The target was an archaeal protein containing an ArnR1-like winged helix-turn-helix domain, and the sequence used may be only one domain of it. The site considered here combined a helical stretch near the N terminus with residues from both ends of the chain.

Target sequence: MSDIGIVLSNPLRAKIFKAICEGEDPENVAKRARIPTLLLKREIDFLIEKGIIELSDNRYVPTEKGRKIYESIEW

The starting binder was a 116-residue nanobody: QVQLVESGGGLVRTGGSLRLSCAASGSTYRKYIFKWYRQAPGLQREWIATIIRPDLILYASSVEGRFTGSRENEETVYLYLNNLEPEDTAVYYCEVITIRDFDQYWGQGTQVTVSS

This is the structural model for those sequences.
Amino acid sequence: MSDIGIVLSNPLRAKIFKAICEGEDPENVAKRARIPTLLLKREIDFLIEKGIIELSDNRYVPTEKGRKIYESIEW
Amino acid sequence: QVQLVESGGGLVRTGGSLRLSCAASGSTYRKYIFKWYRQAPGLQREWIATIIRPDLILYASSVEGRFTGSRENEETVYLYLNNLEPEDTAVYYCEVITIRDFDQYWGQGTQVTVSS
């Protein structure tokens, strides 16, 4: 499965990923979209497992792989 | 708001083929991701395929090799159902997801019935 497909196959995942790449705290996105905390955590963990985002200085940021995915999507 | 029109369902014998289509329309021009699902009576809705671009189509393992997706343009996709078997009998649904807003829209479904 392609990296772009991994992100775009799930609308919630895509929303969380976009926010992280744009420098926003995913907790803020979850509050606005009324996303349950457990579901947010599950999607963040999935993106970390796939090497798309990482935790750096207590902030979620895109990896080099994540940045390439973000740049390849026509938002 | 996006409106979806599904078509192409019908009755076919085992081993037969069908082409389903899904066309999205609305007041705004947006980039769409199309997804195909099916639901047999008494079962949960099953994801079949995701069509992102003409060269980027994902399939469930249950249908890979038999079903083929294609994208005609930004607003229309097809699903080719080949080597159909009775267990493929289901209502087939199209879902579209807008990339900008991640809004989700569903079609009404099209019935596929495969007779032995």

On the target, the site comprised I4, G5, L8, S9, P11, A14, K15 and S72 in helices, and M1, S2, I73, E74 and W75 in loops. Numbering ran sequentially along each chain, not by an antibody scheme. All structures and binding changes were computed predictions, not laboratory measurements. In each round, a script made replacements in the template, meaning the best binder so far.

## Round 1

With K to E at position 31, I to T at position 99 and F to A at position 102, interaction with the target was predicted to be disfavoured. These replacements reversed a CDR1 charge and removed hydrophobic surface from CDR3. Neither this variant nor the starting binder could be placed reliably on the target, so contacts offered no explanation.

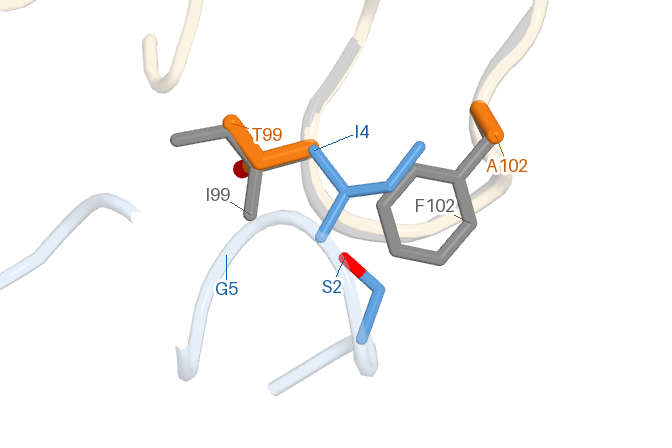
F to A at position 102 and I to T at position 99 near target S2, I4 and G5, with the old binder laid onto the new pose (old side chains gray, new ones orange, target residues blue). In every panel, a dashed line is a polar contact in that particular model; the text goes by what most predictions agree on, which may be fewer bonds.

## Round 2

Relative to the template, I to V at position 33 and I to E at position 97 reduced predicted binding. One shortened a CDR1 side chain, and the other put a charge in place of a hydrophobic CDR3 residue. The binding geometry remained uncertain.

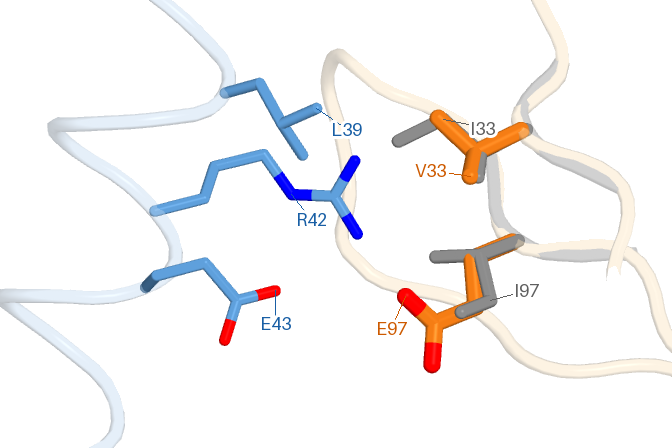
I to E at position 97 and I to V at position 33 near target L39, R42 and E43, with the old binder laid onto the new pose.

## Round 3

Together, I to V at position 97 and Q to A at position 104 destabilized the modelled complex. Both trimmed CDR3 side chains, but without a dependable structure the loss could not be traced to any contact.

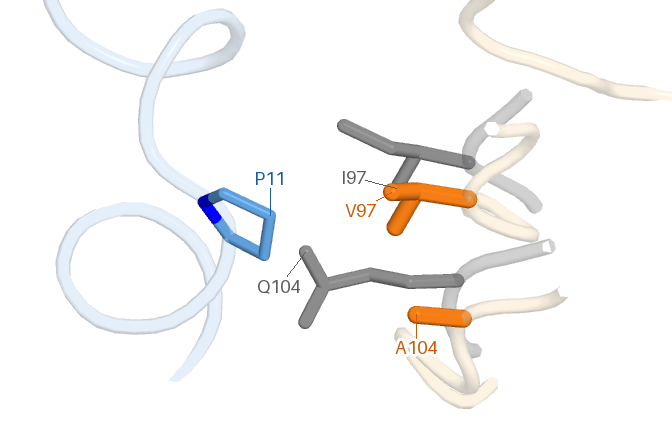
I to V at position 97 and Q to A at position 104, with target P11.

## Round 4

The predicted affinity conferred by I to T at position 33 and I to R at position 52 trailed that of the template. Hydrophobic residues in CDR1 and CDR2 became polar and charged, respectively, and the binder still had no clear placement.

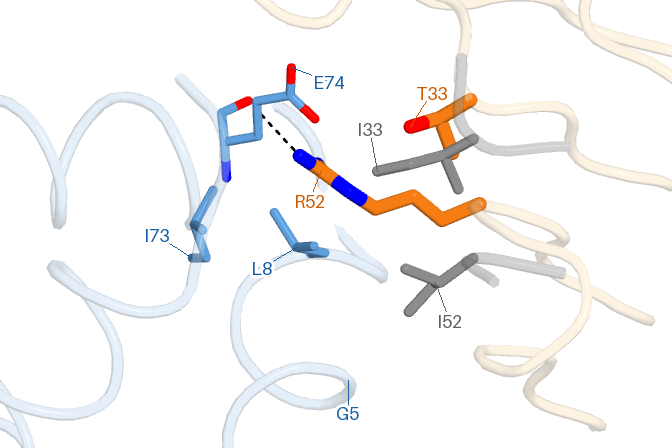
I to R at position 52 and I to T at position 33, with target G5, L8, I73 and E74.

## Round 5

The replacements L to A at position 56, F to W at position 102 and Q to V at position 104 reduced predicted affinity. CDR2 lost bulk and CDR3 gained a larger ring, but the pose was too uncertain to interpret. The starting binder remained the template.

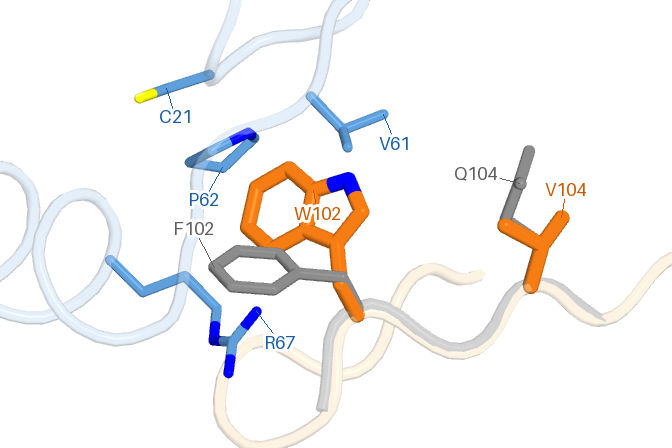
F to W at position 102 and Q to V at position 104 near target C21, V61, P62 and R67, with the old binder laid onto the new pose.

## Round 6

With R to K at position 30 and L to E at position 58, interaction was predicted to be favoured, and this variant became the template. A credible pose emerged, in which E58 in CDR2 lay against target M1 and hydrogen bonded to both the backbone and side chain of target S2. A carboxylate suits such a spot, since it accepts bonds from amide and hydroxyl groups alike. K30 in CDR1 made no consistent contact, so E58 was the likelier contributor, although neither was tested alone.

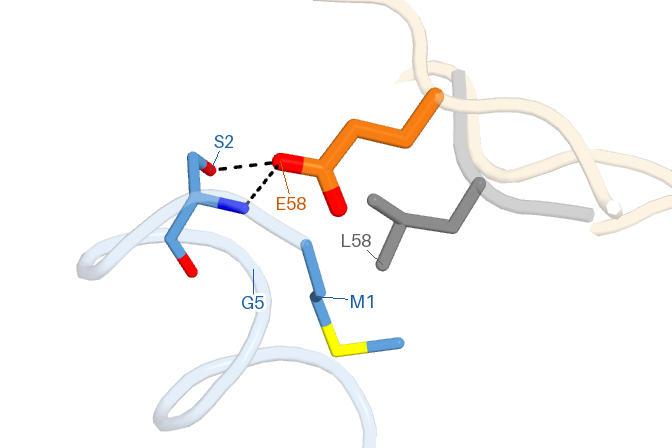
L to E at position 58, with target M1, S2 and G5.

## Round 7

Relative to the template, R to S at position 53 and I to F at position 99 greatly reduced predicted binding. R53 in CDR2 had only grazed target I4 and S72, while I99 in CDR3 had rested on target W75. Afterwards the binder could no longer be placed reliably. A rigid ring may have crowded the target tryptophan, though losing the arginine could also have mattered.

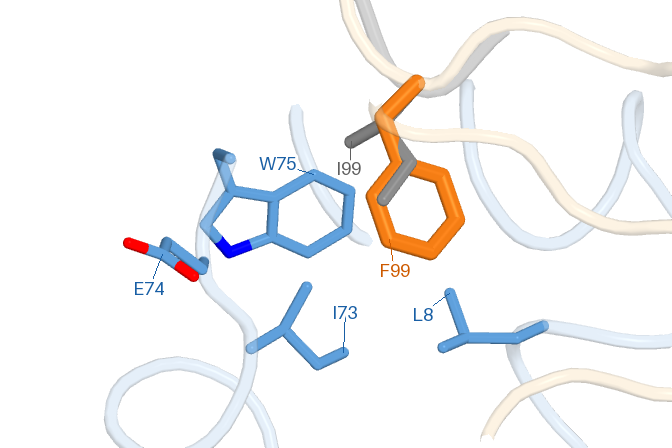
I to F at position 99, with target L8, I73, E74 and W75.

## Round 8

Together, I to V at position 33 and Q to V at position 104 stabilized the modelled complex and were carried forward. Binder position 33 still met target L8, and position 104 still met target P11. Compact valines plausibly fitted these nonpolar partners well. Each replacement had appeared in an earlier losing variant, suggesting that the accompanying changes mattered.

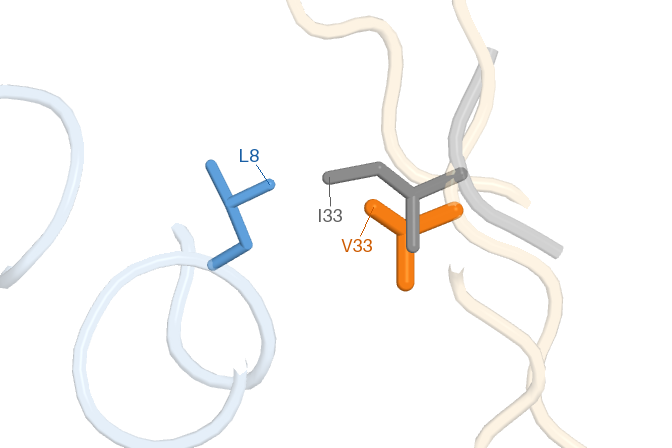
I to V at position 33, with target L8.

## Round 9

The predicted affinity conferred by P to K at position 54, L to I at position 56 and F to L at position 102 exceeded that of the template, and all three were kept. In CDR2, position 54 still made no lasting contact, and position 56 stayed against target I4. In CDR3, L102 retained target A14, K15 and W75 but gave up P11 and K18.

Elsewhere, binder Y29 and R53 gained hydrogen bonds to the backbone of target E74 and S72, respectively. The smaller leucine may have let the binder settle against the target's C terminus, although its effect was not isolated.

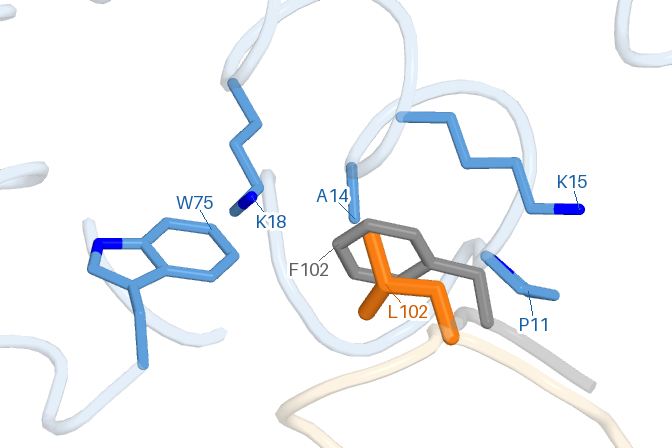
F to L at position 102, with target P11, A14, K15, K18 and W75.

## Round 10

The CDR2 replacements T to P at position 50 and I to L at position 56 sharply reduced predicted affinity. Binder T50 had brushed target S9, P50 brushed target M1 as well, and position 56 stayed on target I4. Binder K35 and E58 gained packing on target S9 and S2, respectively, but binder Y29 lost its bond to target E74. Proline lacks a backbone NH and may have distorted the strand supporting CDR2.

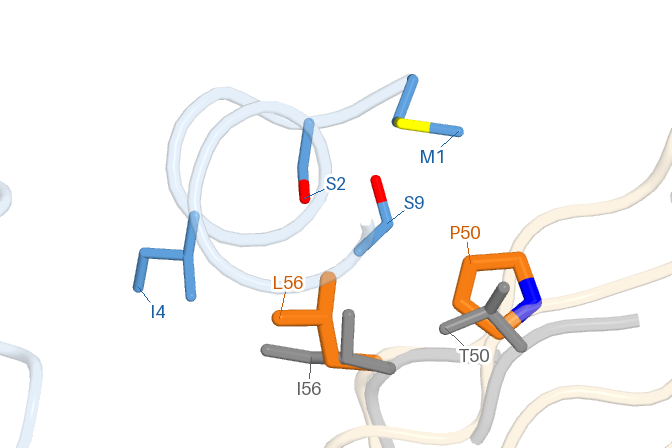
I to L at position 56 and T to P at position 50, with target M1, S2, I4 and S9.

## Round 11

With K to Q at position 35 and I to Y at position 97, interaction was predicted to be disfavoured. Q35 in CDR1 preserved the bond to the backbone of target S9 and added packing there. Y97 in CDR3 kept target P11 and bonded to the backbone of target L8. Other contacts appeared too, but binder V33 left target L8, and binder K31 took over from Y29 in bonding to target E74. The bulky tyrosine may have shifted the interface, so that new contacts came at the expense of overall fit.

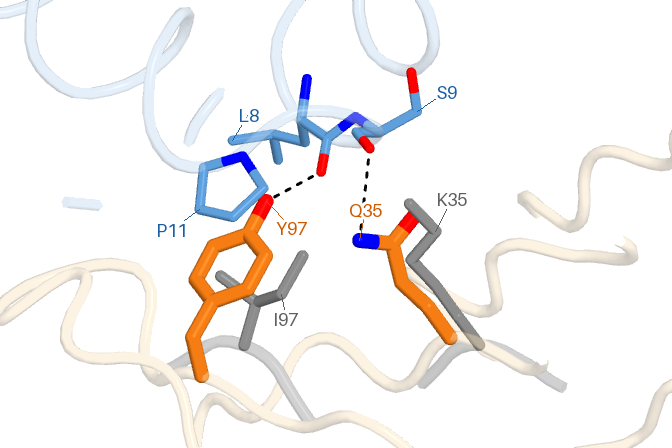
I to Y at position 97 and K to Q at position 35, with target L8, S9 and P11.

## Round 12

Relative to the template, D to S at position 101 and L to F at position 102 reduced predicted binding. Binder position 101 only skimmed target K15 either way, though serine removed a complementary charge. F102 regained target P11 and K18, while binder Y29 lost its bond to target E74. This partly reversed the exchange of round 9, suggesting that the ring's wider reach carried a cost.

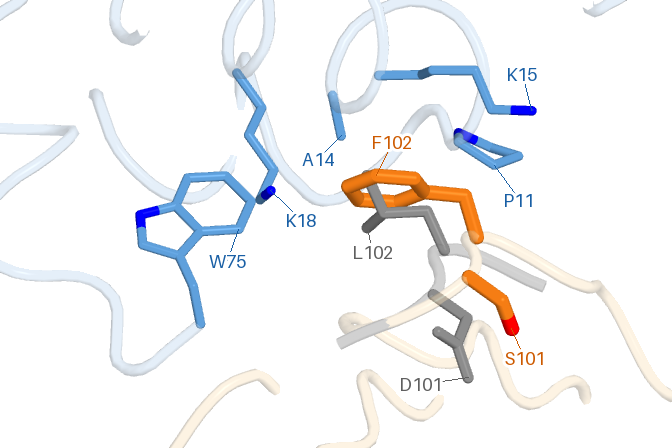
L to F at position 102 and D to S at position 101, with target P11, A14, K15, K18 and W75.

## Round 13

Together, E to L at position 58, L to F at position 102 and V to Q at position 104 destabilized the modelled complex. Binder L58 still touched target M1, but its hydrocarbon side chain could not bond to target S2. F102 reached target P11 and K18 while losing W75, and Q104 came away from target P11. Binder Y29 and V33 also lost their links to target E74 and L8. New packing by binder I52 on target L8 and S9 apparently did not compensate.

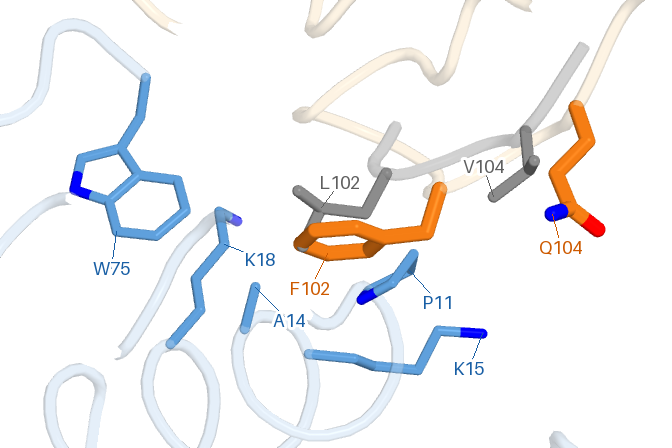
L to F at position 102 and V to Q at position 104, with target P11, A14, K15, K18 and W75.

## Round 14

The predicted affinity conferred by Y to M at position 29 and L to M at position 102 trailed that of the template. Y29 in CDR1 had bonded to the backbone of target E74 and W75, whereas M29, lacking a hydroxyl, only grazed the tryptophan. Binder M102 kept target A14 and K15 but exchanged W75 for P11. Both replacements thus seemed to loosen the hold on the target's C terminus.

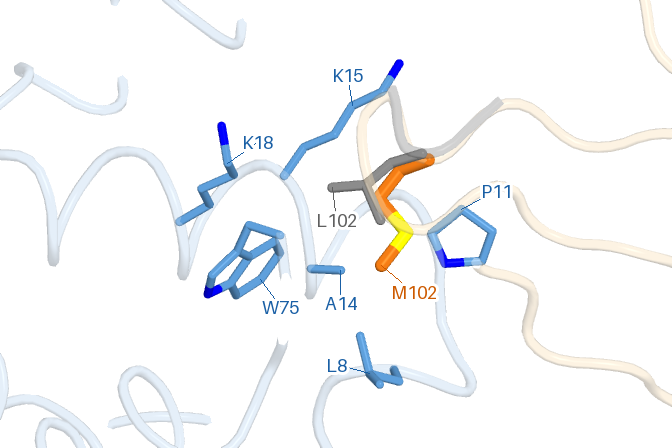
L to M at position 102, with target L8, P11, A14, K15, K18 and W75.

## Round 15

The replacements E to L at position 58 and L to F at position 102 reduced predicted affinity. Again L58 lost the bonds to target S2, F102 traded target W75 for K18, and binder Y29 and V33 lost their links to target E74 and L8. Binder V104 was retained this time, yet it too left target P11. The glutamine of round 13 was therefore not needed to produce a loss.

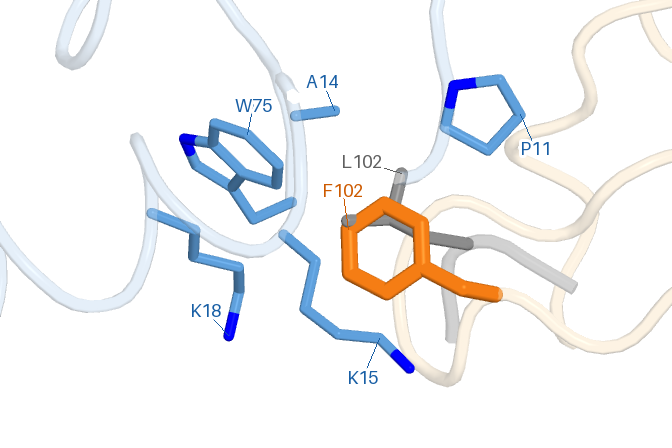
L to F at position 102, with target P11, A14, K15, K18 and W75.

## Round 16

With I to L at position 52 and L to Y at position 102, interaction was predicted to be strongly disfavoured. Binder I52 had rested on target I4, and L102 on target A14, K15 and W75, but the variant had no trustworthy pose. A poorly accommodated ring at position 102 would agree with the phenylalanine results, though this round could not separate the two replacements.

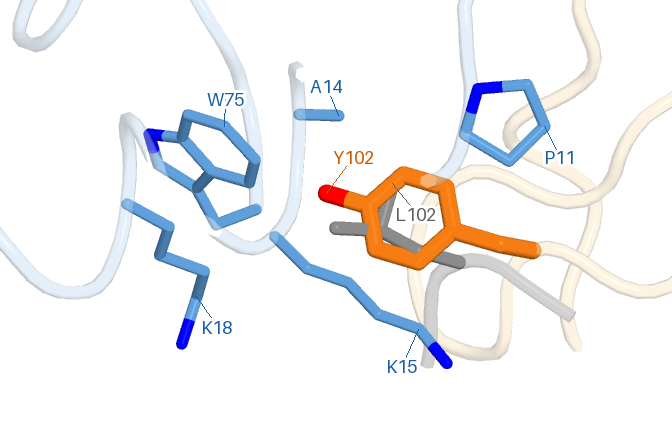
L to Y at position 102, with target P11, A14, K15, K18 and W75.

## Round 17

Relative to the template, Y to R at position 29 and V to M at position 33 greatly reduced predicted binding. Binder R29 made no stable contact, forfeiting the bonds to target E74 and W75. M33 stayed on target L8, but binder E58 lost its bonds to target S2, perhaps because the longer methionine displaced the binder. Despite some new packing, hydrogen bonds to both ends of the target were gone.

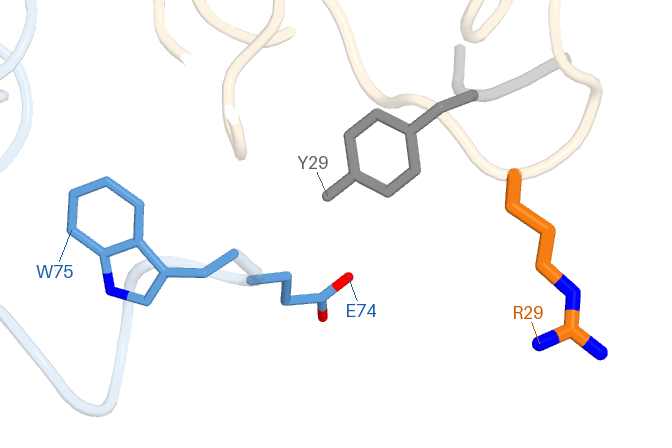
Y to R at position 29, with target E74 and W75.

## Round 18

Together, I to L at position 52 and R to P at position 53 stabilized the modelled complex and were kept. In CDR2, position 52 moved from target I4 to G5, whose lack of a side chain allows close approach. P53 gave up the arginine's bond to the backbone of target S72 and settled against target L8. Nonpolar fit and a stiffer loop may have outweighed that bond. L52 was tolerated here, which cast more suspicion on the tyrosine in round 16.

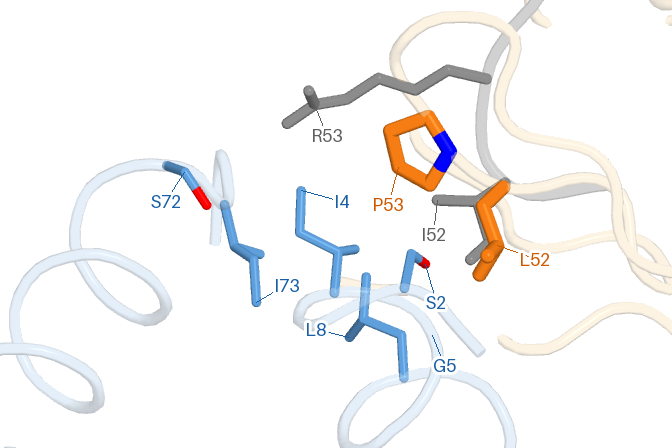
I to L at position 52 and R to P at position 53, with target S2, I4, G5, L8, S72 and I73.

## What the predictions favoured

Round 18 gave the best design, with a confidently modelled interface and far better predicted binding than the start: QVQLVESGGGLVRTGGSLRLSCAASGSTYKKYVFKWYRQAPGLQREWIATILPKDIIEYASSVEGRFTGSRENEETVYLYLNNLEPEDTAVYYCEVITIRDLDVYWGQGTQVTVSS

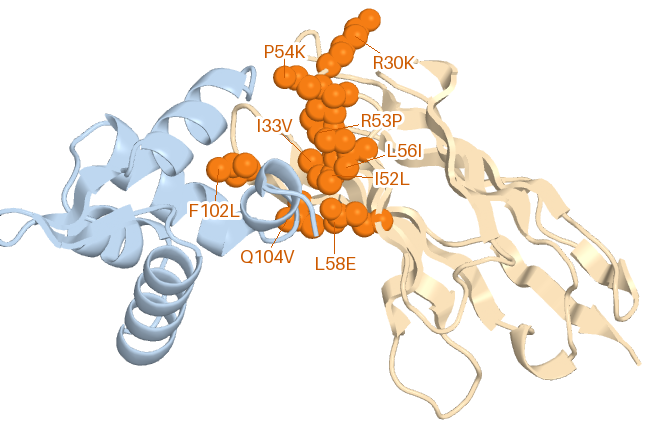
The whole final complex, with the target pale blue, the binder pale orange and side chains that differ from the start as orange spheres.

The predictions favoured compact nonpolar side chains along the target's N-terminal helical stretch. Binder L52 covered target G5, V33 and P53 met target L8, I97 met target S9 and P11, and V104 shared that proline. Binder L102 spanned target A14, K15 and W75, with binder I99 also against the tryptophan.

Polar groups anchored this patch. Binder E58 supplied an acceptor for target S2, K35 a donor for the backbone of target S9, and K31 a positive charge for a salt bridge with target E74. Binder Y29 both bonded to the backbone of target E74 and lay against target W75.

The predictions went against variants with aromatics or methionine at binder position 102, bulkier residues at 33, 97 or 99, proline at 50, or the loss of Y29 or E58. Because replacements always came in groups, these preferences remained inferences. Overall, the favoured binder packed the helix with modest aliphatic side chains while keeping its hydrogen bonds to both ends of the target chain.